Target, a Nudix hydrolase domain-containing protein from Candidatus Magasanikbacteria: MDTLKDIIIVAGPVIIEDNKVLLDREIKFNDAESPFFMFPGGKLISLDETPEQACIREAKEELGIDIEILRPLKTVVTKRPDVAEAWAVLIHFLARRTGEPTLQKNKTVEFGWFDIHDLPKNCTQNVAEVIEAHLNEKI

Starting design, an 86-residue minibinder: SKERAKRVLNEIQKILEELLKLAKTKRDKTIVTIMLHIVSAPLDMIEEDPENAEENLKLGIEILKVMAKKASPRIFNIFERKLKKV

Predicted structure:
């Protein structure tokens, strides 16, 4: 690849309670249901929105929760297979929630709390990478 | 080499920390903040895949340059000038 054409910035919270992480499956822009669990989150609206602001906004939009960002976790840089010649920068924040997650119409198919030591097989690769890196850290 | 790639990325991280202090607009601050997140990814990849350290360094620098082009000309020009010295 001679030159990168574009970069997509994605931000989202990693919420872990009682050794379980909050993951969801989203409704895609074409109304298709994602077959994969992933961290809540999404693309920055613009470069006038910070990754932290996007993280907070997406948690509210997807699950109806407010969050407090505690610190950044591992950033994952990956090629987007569904978007030709684009790279995604996946920015993750350890966060704590206020309120109960709820399904948001036309945004989220389902959500759940999954054991961080036994993640679902149908989660995106960054979920496993970020959780593994987090478990290997000492805070 | 792995050691060279890490030294270069650490120098770039220092440049970006300085640029964050120089950024005046919310857009420039946001772009430099994203670049700081990006620089941490190649550091991890170099540890996990040392045989490809120079390729991962090149990829990291390419991604940072694409992001820098989105900043104001002032921030872009400072980044490019400092990067040449690394």
């Amino acid at each position: 690849m001679d030159t990168l054409k574009d970069i997509i910035i994605v931000a989202g919270p990693v919420i872990i309670e009682d050794n379980k992480v909050l993951l969801d499956r989203e409704i895609k822009f074409n109304d298709a249901e994602s077959p994969f669990f992933m961290f809540p989150g999404g693309k920055l609206i613009s470069l006038d929105e910070t990754p932290e602001q996007a993280c907070i906004r997406e948690a509210k939009e997807e699950l109806g929760i407010d969050i407090e960002i505690l610190r950044p976790l591992k950033t994952v840089v990956t090629k987007r297979p569904d978007v030709a010649e684009a790279w995604a920068v996946l920015i993750h924040f350890l966060a704590r929630r206020t309120g109960e997650p709820t399904l948001q119409k036309n945004k989220t198919v389902e959500f759940g709390w999954f054991d961080i030591h036994d993640l679902p097989k149908n989660c995106t690769q960054n979920v496993a990478e970020v959780i593994e890196a987090h478990l290997n850290e000492k805070i | 080499s792995k050691e060279r790639a890490k030294r270069v990325l650490n120098e770039i991280q220092k440049i970006l920390e300085e640029l964050l202090k120089l950024a005046k607009t919310k857009r420039d601050k946001t772009i430099v903040t994203i670049m700081l997140h990006i620089v941490s990814a190649p550091l991890d990849m170099i540890e996990e895949d040392p045989e490809n350290a120079e390729e991962n360094l090149k990829l990291g620098i390419e991604i940072l340059k694409v992001m820098a082009k989105k900043a104001s000309p002032r921030i872009f020009n400072i980044f490019e000038r400092k990067l040449k010295k690394v």

The site centers on target strands bearing I7, I9, V77, W87, V89, I91 and F93. Around them lie loop residues L4, L47, D48, K74 and T75, and helix residues P51 and Q53. The binder meets this surface with helices 2 and 3. All structures and binding outcomes here are computed, not measured.

The first change is H37→N, in binder helix 2, where the histidine rests against target I91 and F93. Should it be adopted, the target is predicted to be held more weakly. Asparagine touches I91 and hydrogen-bonds to T75, but misses F93. The new bond probably cannot replace a ring lying on hydrophobic side chains. H37 stays.

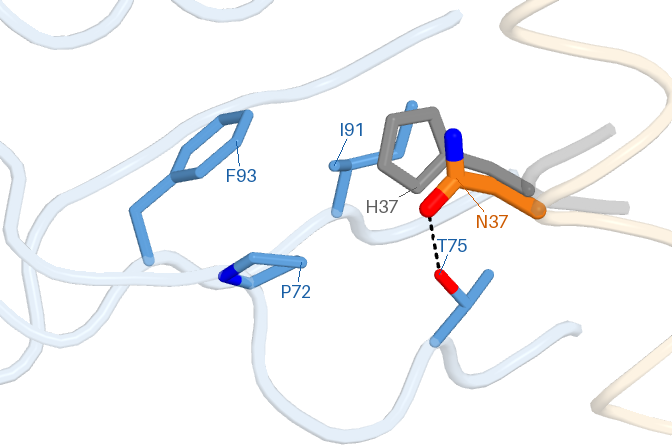
H37→N near target T75, I91 and F93, with the old side chain gray, the new one orange and target residues blue. Dashes in these pictures mark polar contacts in a single prediction; only those that persist from model to model count as bonds in the text.

K70→M changes a helix 3 lysine that forms a salt bridge with target D6 and leans on L47. This variant shows no change in predicted affinity. Methionine keeps the L47 contact without the charge, so the bridge seems to contribute little. K70 stays.

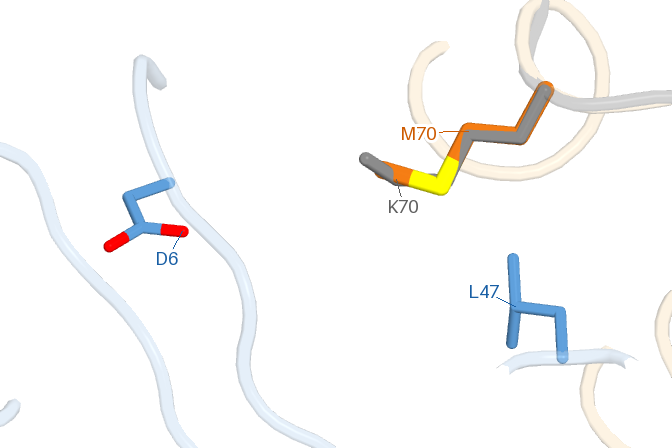
K70→M beside target D6 and L47.

H37→E puts an acid in place of the ring on target I91 and F93. The binder is now expected to bind less readily. Glutamate hydrogen-bonds to T75 but loses both hydrophobic contacts, and a charge is likely unwelcome beside that patch. The change is dropped.

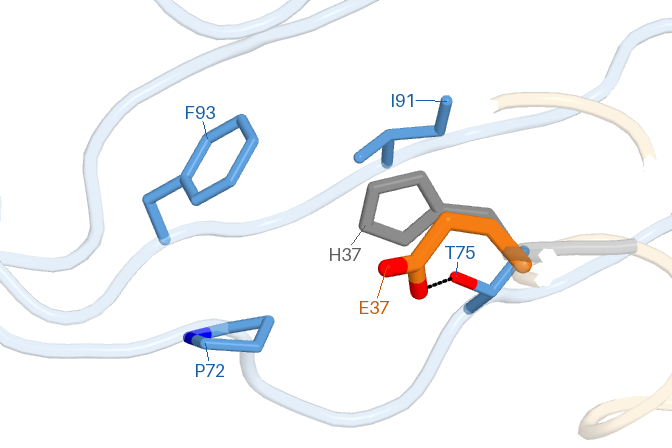
H37→E near target T75, I91 and F93.

K2→S alters the start of helix 1, where the lysine makes no steady contact with the target. Carrying it, the binder forms a stronger predicted interaction than the running best. Serine makes no steady contact either, so the interface offers no explanation. Serine often suits the beginning of a helix, and an effect on the binder's own fold is possible. This variant becomes the running best.

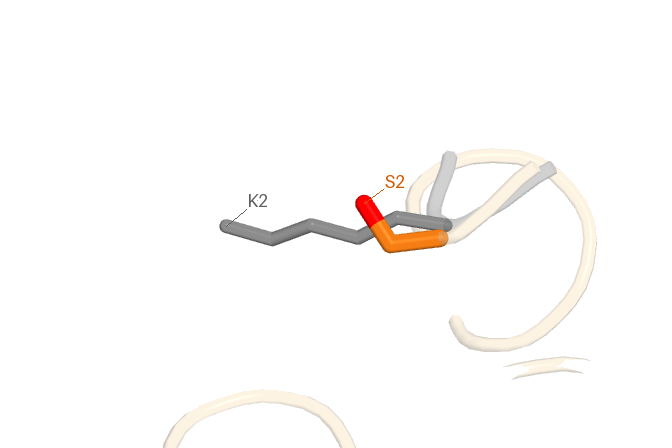
K2→S, with no target residue close enough to draw.

I63→F enlarges a helix 3 residue lying against target I7 and V77. In the model, this binder grips the target more loosely. Phenylalanine keeps both contacts and adds W87, while binder L59 loses W87 and binder V66 loses L4. The rigid ring may be displacing its neighbors. I63 stays.

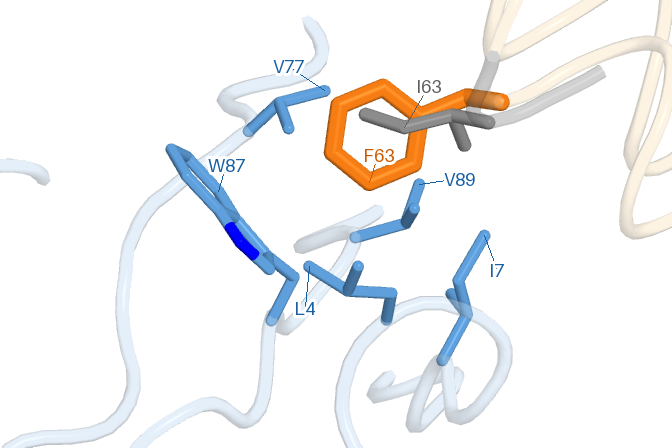
I63→F among target I7, V77 and W87.

I31→Y replaces a helix 2 isoleucine that touches target L47. Should it be adopted, the predicted hold on the target will be far weaker. Tyrosine still reaches L47, but binder T30 comes away from it, K26 loses its hydrogen bond to target Q53, and A41 leaves target T75. Losses this widespread suggest that the ring shifts the whole helix. I31 stays.

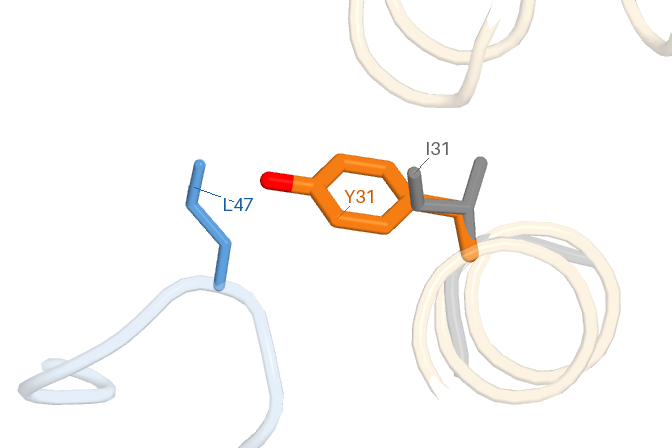
I31→Y beside target L47.

K26→R changes a helix 2 lysine that lies against target D48 and hydrogen-bonds to its backbone and to Q53. Against the target, the computed affinity is essentially unchanged. Arginine still touches D48 but makes neither bond, so these bonds at the rim appear dispensable. K26 stays.

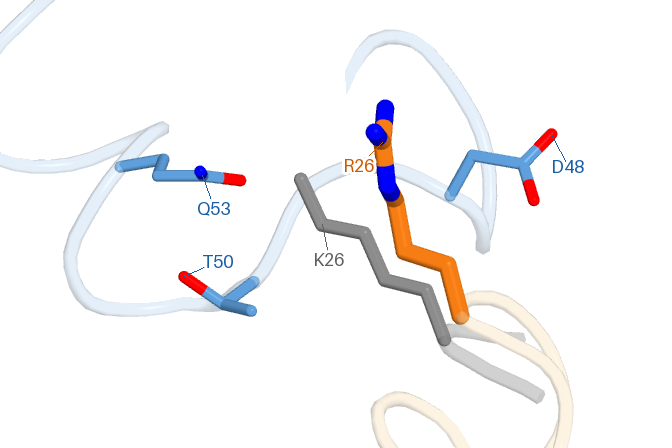
K26→R near target D48 and Q53.

I31→L swaps the isoleucine on target L47 for its isomer. The binder is now predicted to bind less readily. Leucine keeps that contact, and binder T30 gains a hydrogen bond to the L47 backbone, while I34 and E62 pick up target I91 and L4. However, binder A41 and K70 lose target T75 and L47. Taken with the tyrosine result, this suggests that isoleucine's shape matters as well as its hydrophobicity. The change is dropped.

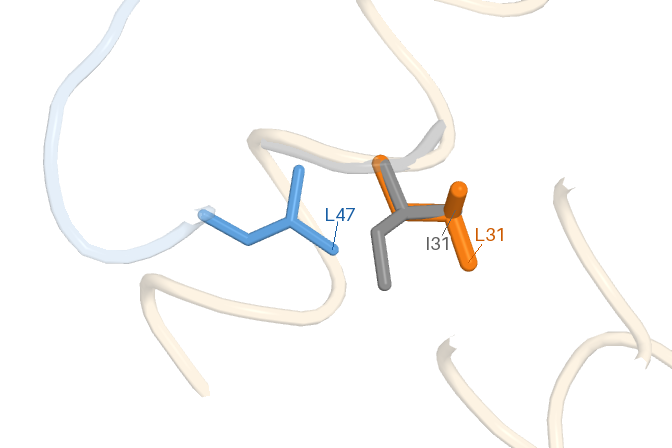
I31→L beside target L47.

H37→Q puts a flexible amide where the histidine meets target I91 and F93. Carrying it, the binder forms a weaker modelled interaction than the running best. The glutamine touches I91 and makes a backbone hydrogen bond with T75, and binder D44 now meets target K74. F93 is lost, as with asparagine and glutamate, which may be the common cause. H37 stays.

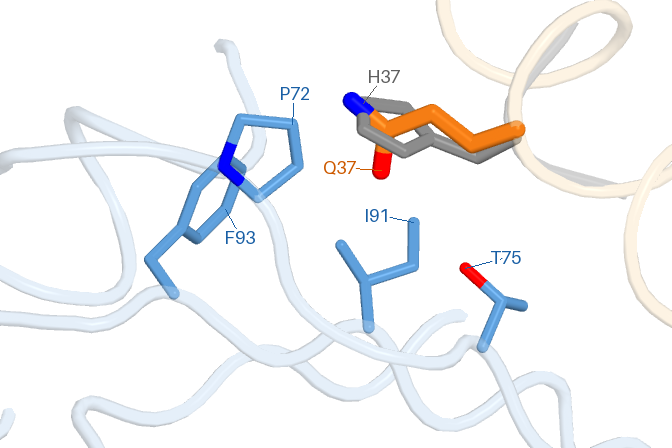
H37→Q near target T75, I91 and F93.

H37→Y sets a larger ring in the same spot on target I91 and F93. This binder is expected to bind about as well as the running best. Tyrosine keeps both contacts, adds P51 and P72, and hydrogen-bonds to E52, while binder A41 loses target T75. A ring spanning I91 and F93 seems to be what counts, with no net return on extra reach. H37 stays.

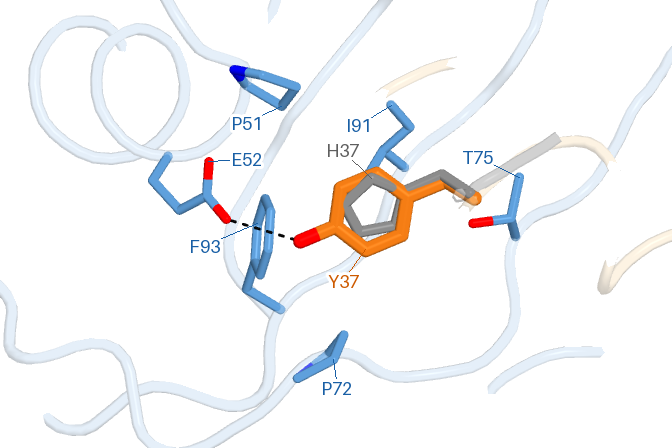
H37→Y among target P51, E52, P72, I91 and F93.

I34→H changes a helix 2 residue seated on target I9 and P51. Should it be adopted, the target is predicted to be held far more weakly. Histidine keeps both contacts, adds L44 and T50, and hydrogen-bonds to the backbone of L47 and E49. Nearby, binder R27 trades target L47 for a salt bridge with D48, T30 meets D48 and T50, and K26 loses its hydrogen bonds. A polar ring in this hydrophobic seat probably forces a rearrangement that the new bonds cannot repay. I34 stays.

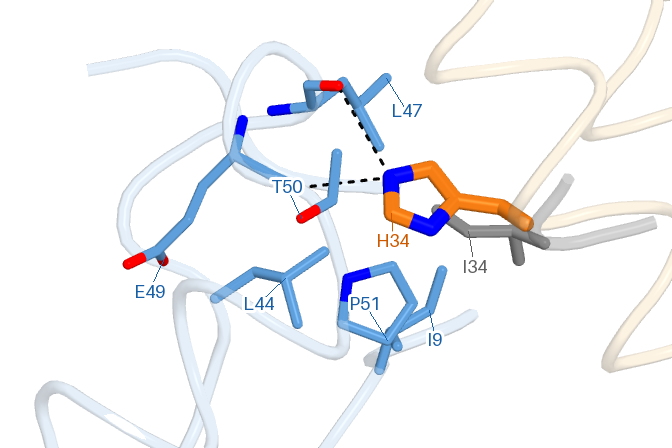
I34→H among target I9, L44, L47, E49 and P51.

L59→W enlarges the helix 3 leucine on target W87. The variant leaves predicted affinity about where it was. Tryptophan touches both W87 and V77, but binder I63 moves from target I7 to W87, and A41 loses T75. Gains and losses may simply cancel. L59 stays.

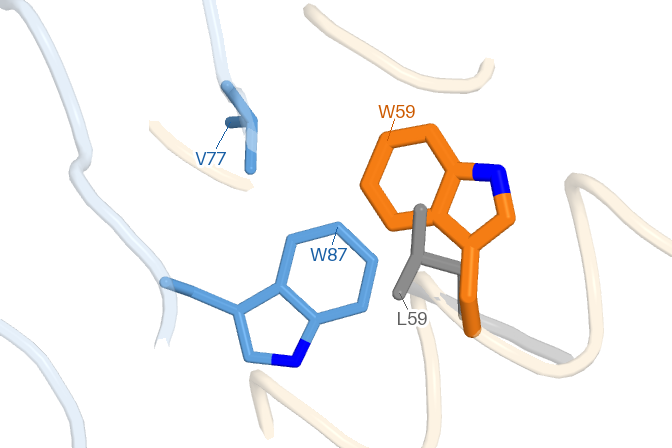
L59→W beside target V77 and W87.

I63→R brings a charge to the position touching target I7 and V77. The binder is computed to bind much as before. Arginine keeps both contacts and adds W87, while binder A41, L59 and M67 lose target T75, W87 and I9, respectively. Phenylalanine touches the same target residues, so the contacts do not explain the different outcomes. Perhaps a flexible chain fits more easily than a rigid ring. I63 stays.

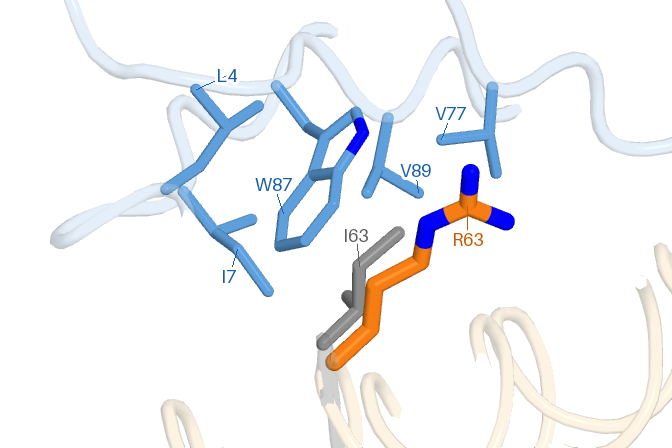
I63→R among target I7, V77 and W87.

V66→W replaces a helix 3 valine lying on target L4 and I7. Carrying it, the binder forms a predicted interaction that roughly matches that of the running best. Tryptophan touches only I7, and binder E62 takes up L4. There seems to be room for bulk here, but no reward for it. V66 stays.

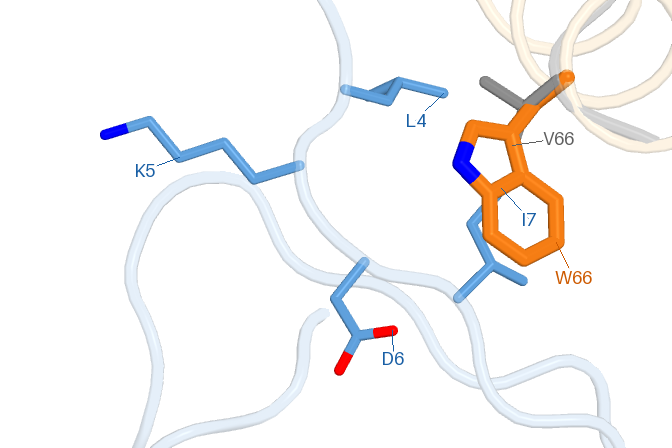
V66→W near target L4 and I7.

P42→F changes a proline within helix 2 that has no steady target contact. In the model, this binder grips the target more tightly. Phenylalanine settles on target V77. Binder H37 also gains T75, D44 forms a salt bridge with K74, and I63 reaches W87. The ring likely covers spare hydrophobic surface, and removing proline restores a backbone NH that may steady the helix. This variant cannot separate the two effects. It becomes the running best.

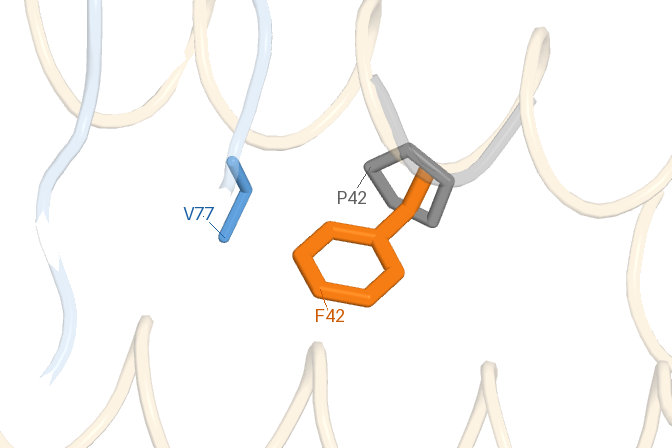
P42→F beside target V77.

D44→N removes the charge from the helix 2 aspartate now paired with target K74. Should it be adopted, the target is expected to be held about equally tightly. Asparagine only grazes K74, so the salt bridge is probably not the source of the preceding gain. D44 stays.

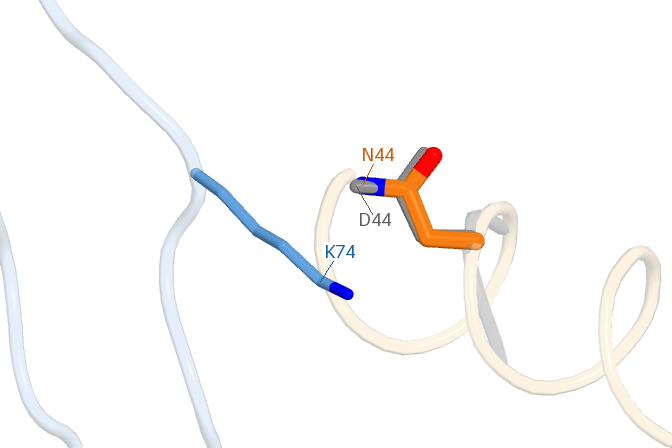
D44→N beside target K74.

E62→V replaces a helix 3 glutamate that only brushes target L4. The variant gives no real change in computed affinity. Valine contacts both M1 and L4, but the end of the target chain may be too mobile for this to help. E62 stays.

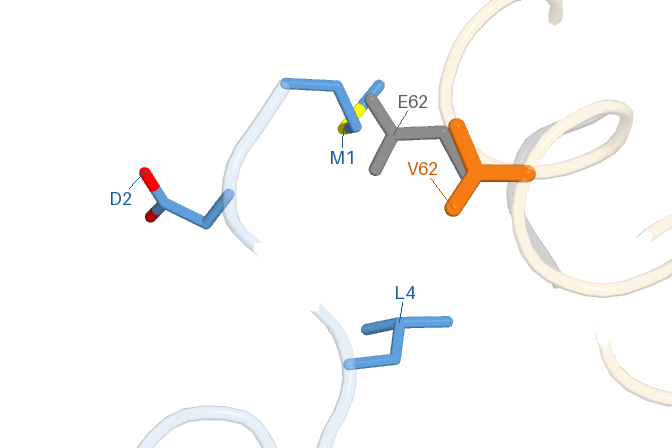
E62→V near target M1 and L4.

D44→S puts a small hydroxyl side chain in place of the acid bridging to target K74. The binder is predicted to bind much as before. Serine makes little contact with K74, again suggesting that this bridge is optional, perhaps because water competes for both charges. D44 stays.

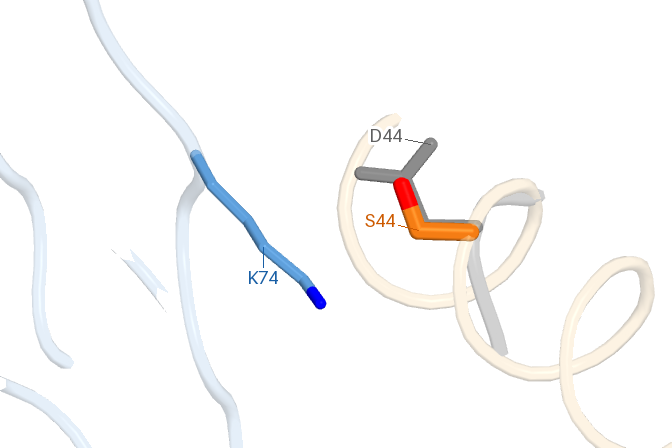
D44→S beside target K74.

The best design overall carries K2→S/P42→F: SSERAKRVLNEIQKILEELLKLAKTKRDKTIVTIMLHIVSAFLDMIEEDPENAEENLKLGIEILKVMAKKASPRIFNIFERKLKKV

It is predicted to bind far better than the starting design, and its interface is modelled with confidence.

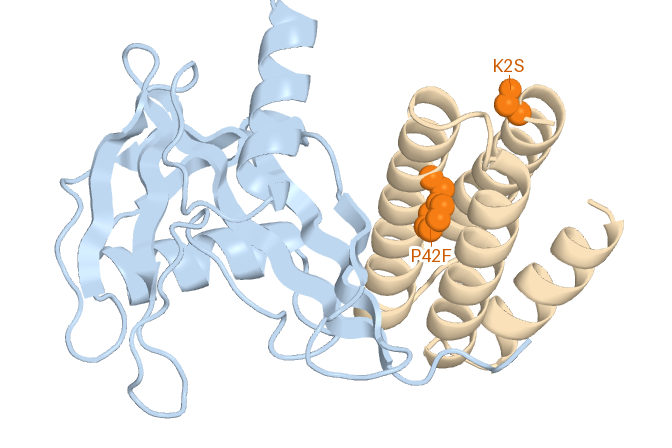
The final complex, with the target pale blue, the binder pale orange, and the side chains changed by K2→S/P42→F as orange spheres.

For this target, the predictions favor well-fitted hydrophobic contacts from binder helix 2. They prefer isoleucine at 31 against target L47, isoleucine at 34 against I9, a histidine or tyrosine ring at 37 across I91 and F93, and phenylalanine over proline at 42, by V77. Binder I38, never varied, covers target V89. Helix 3 supplies L59, I63, V66 and M67 against target L4, I7, I9 and W87, and the larger side chains tried there bring no predicted benefit. Away from the interface, serine is favored over lysine at 2, for reasons that remain unclear.

The predictions disfavor tyrosine or even leucine at 31, histidine at 34, amides or glutamate at 37, and phenylalanine at 63. The polar links from binder positions 26, 44 and 70 can each be given up with little modelled effect, and new hydrogen bonds do not appear to make up for disturbed hydrophobic packing.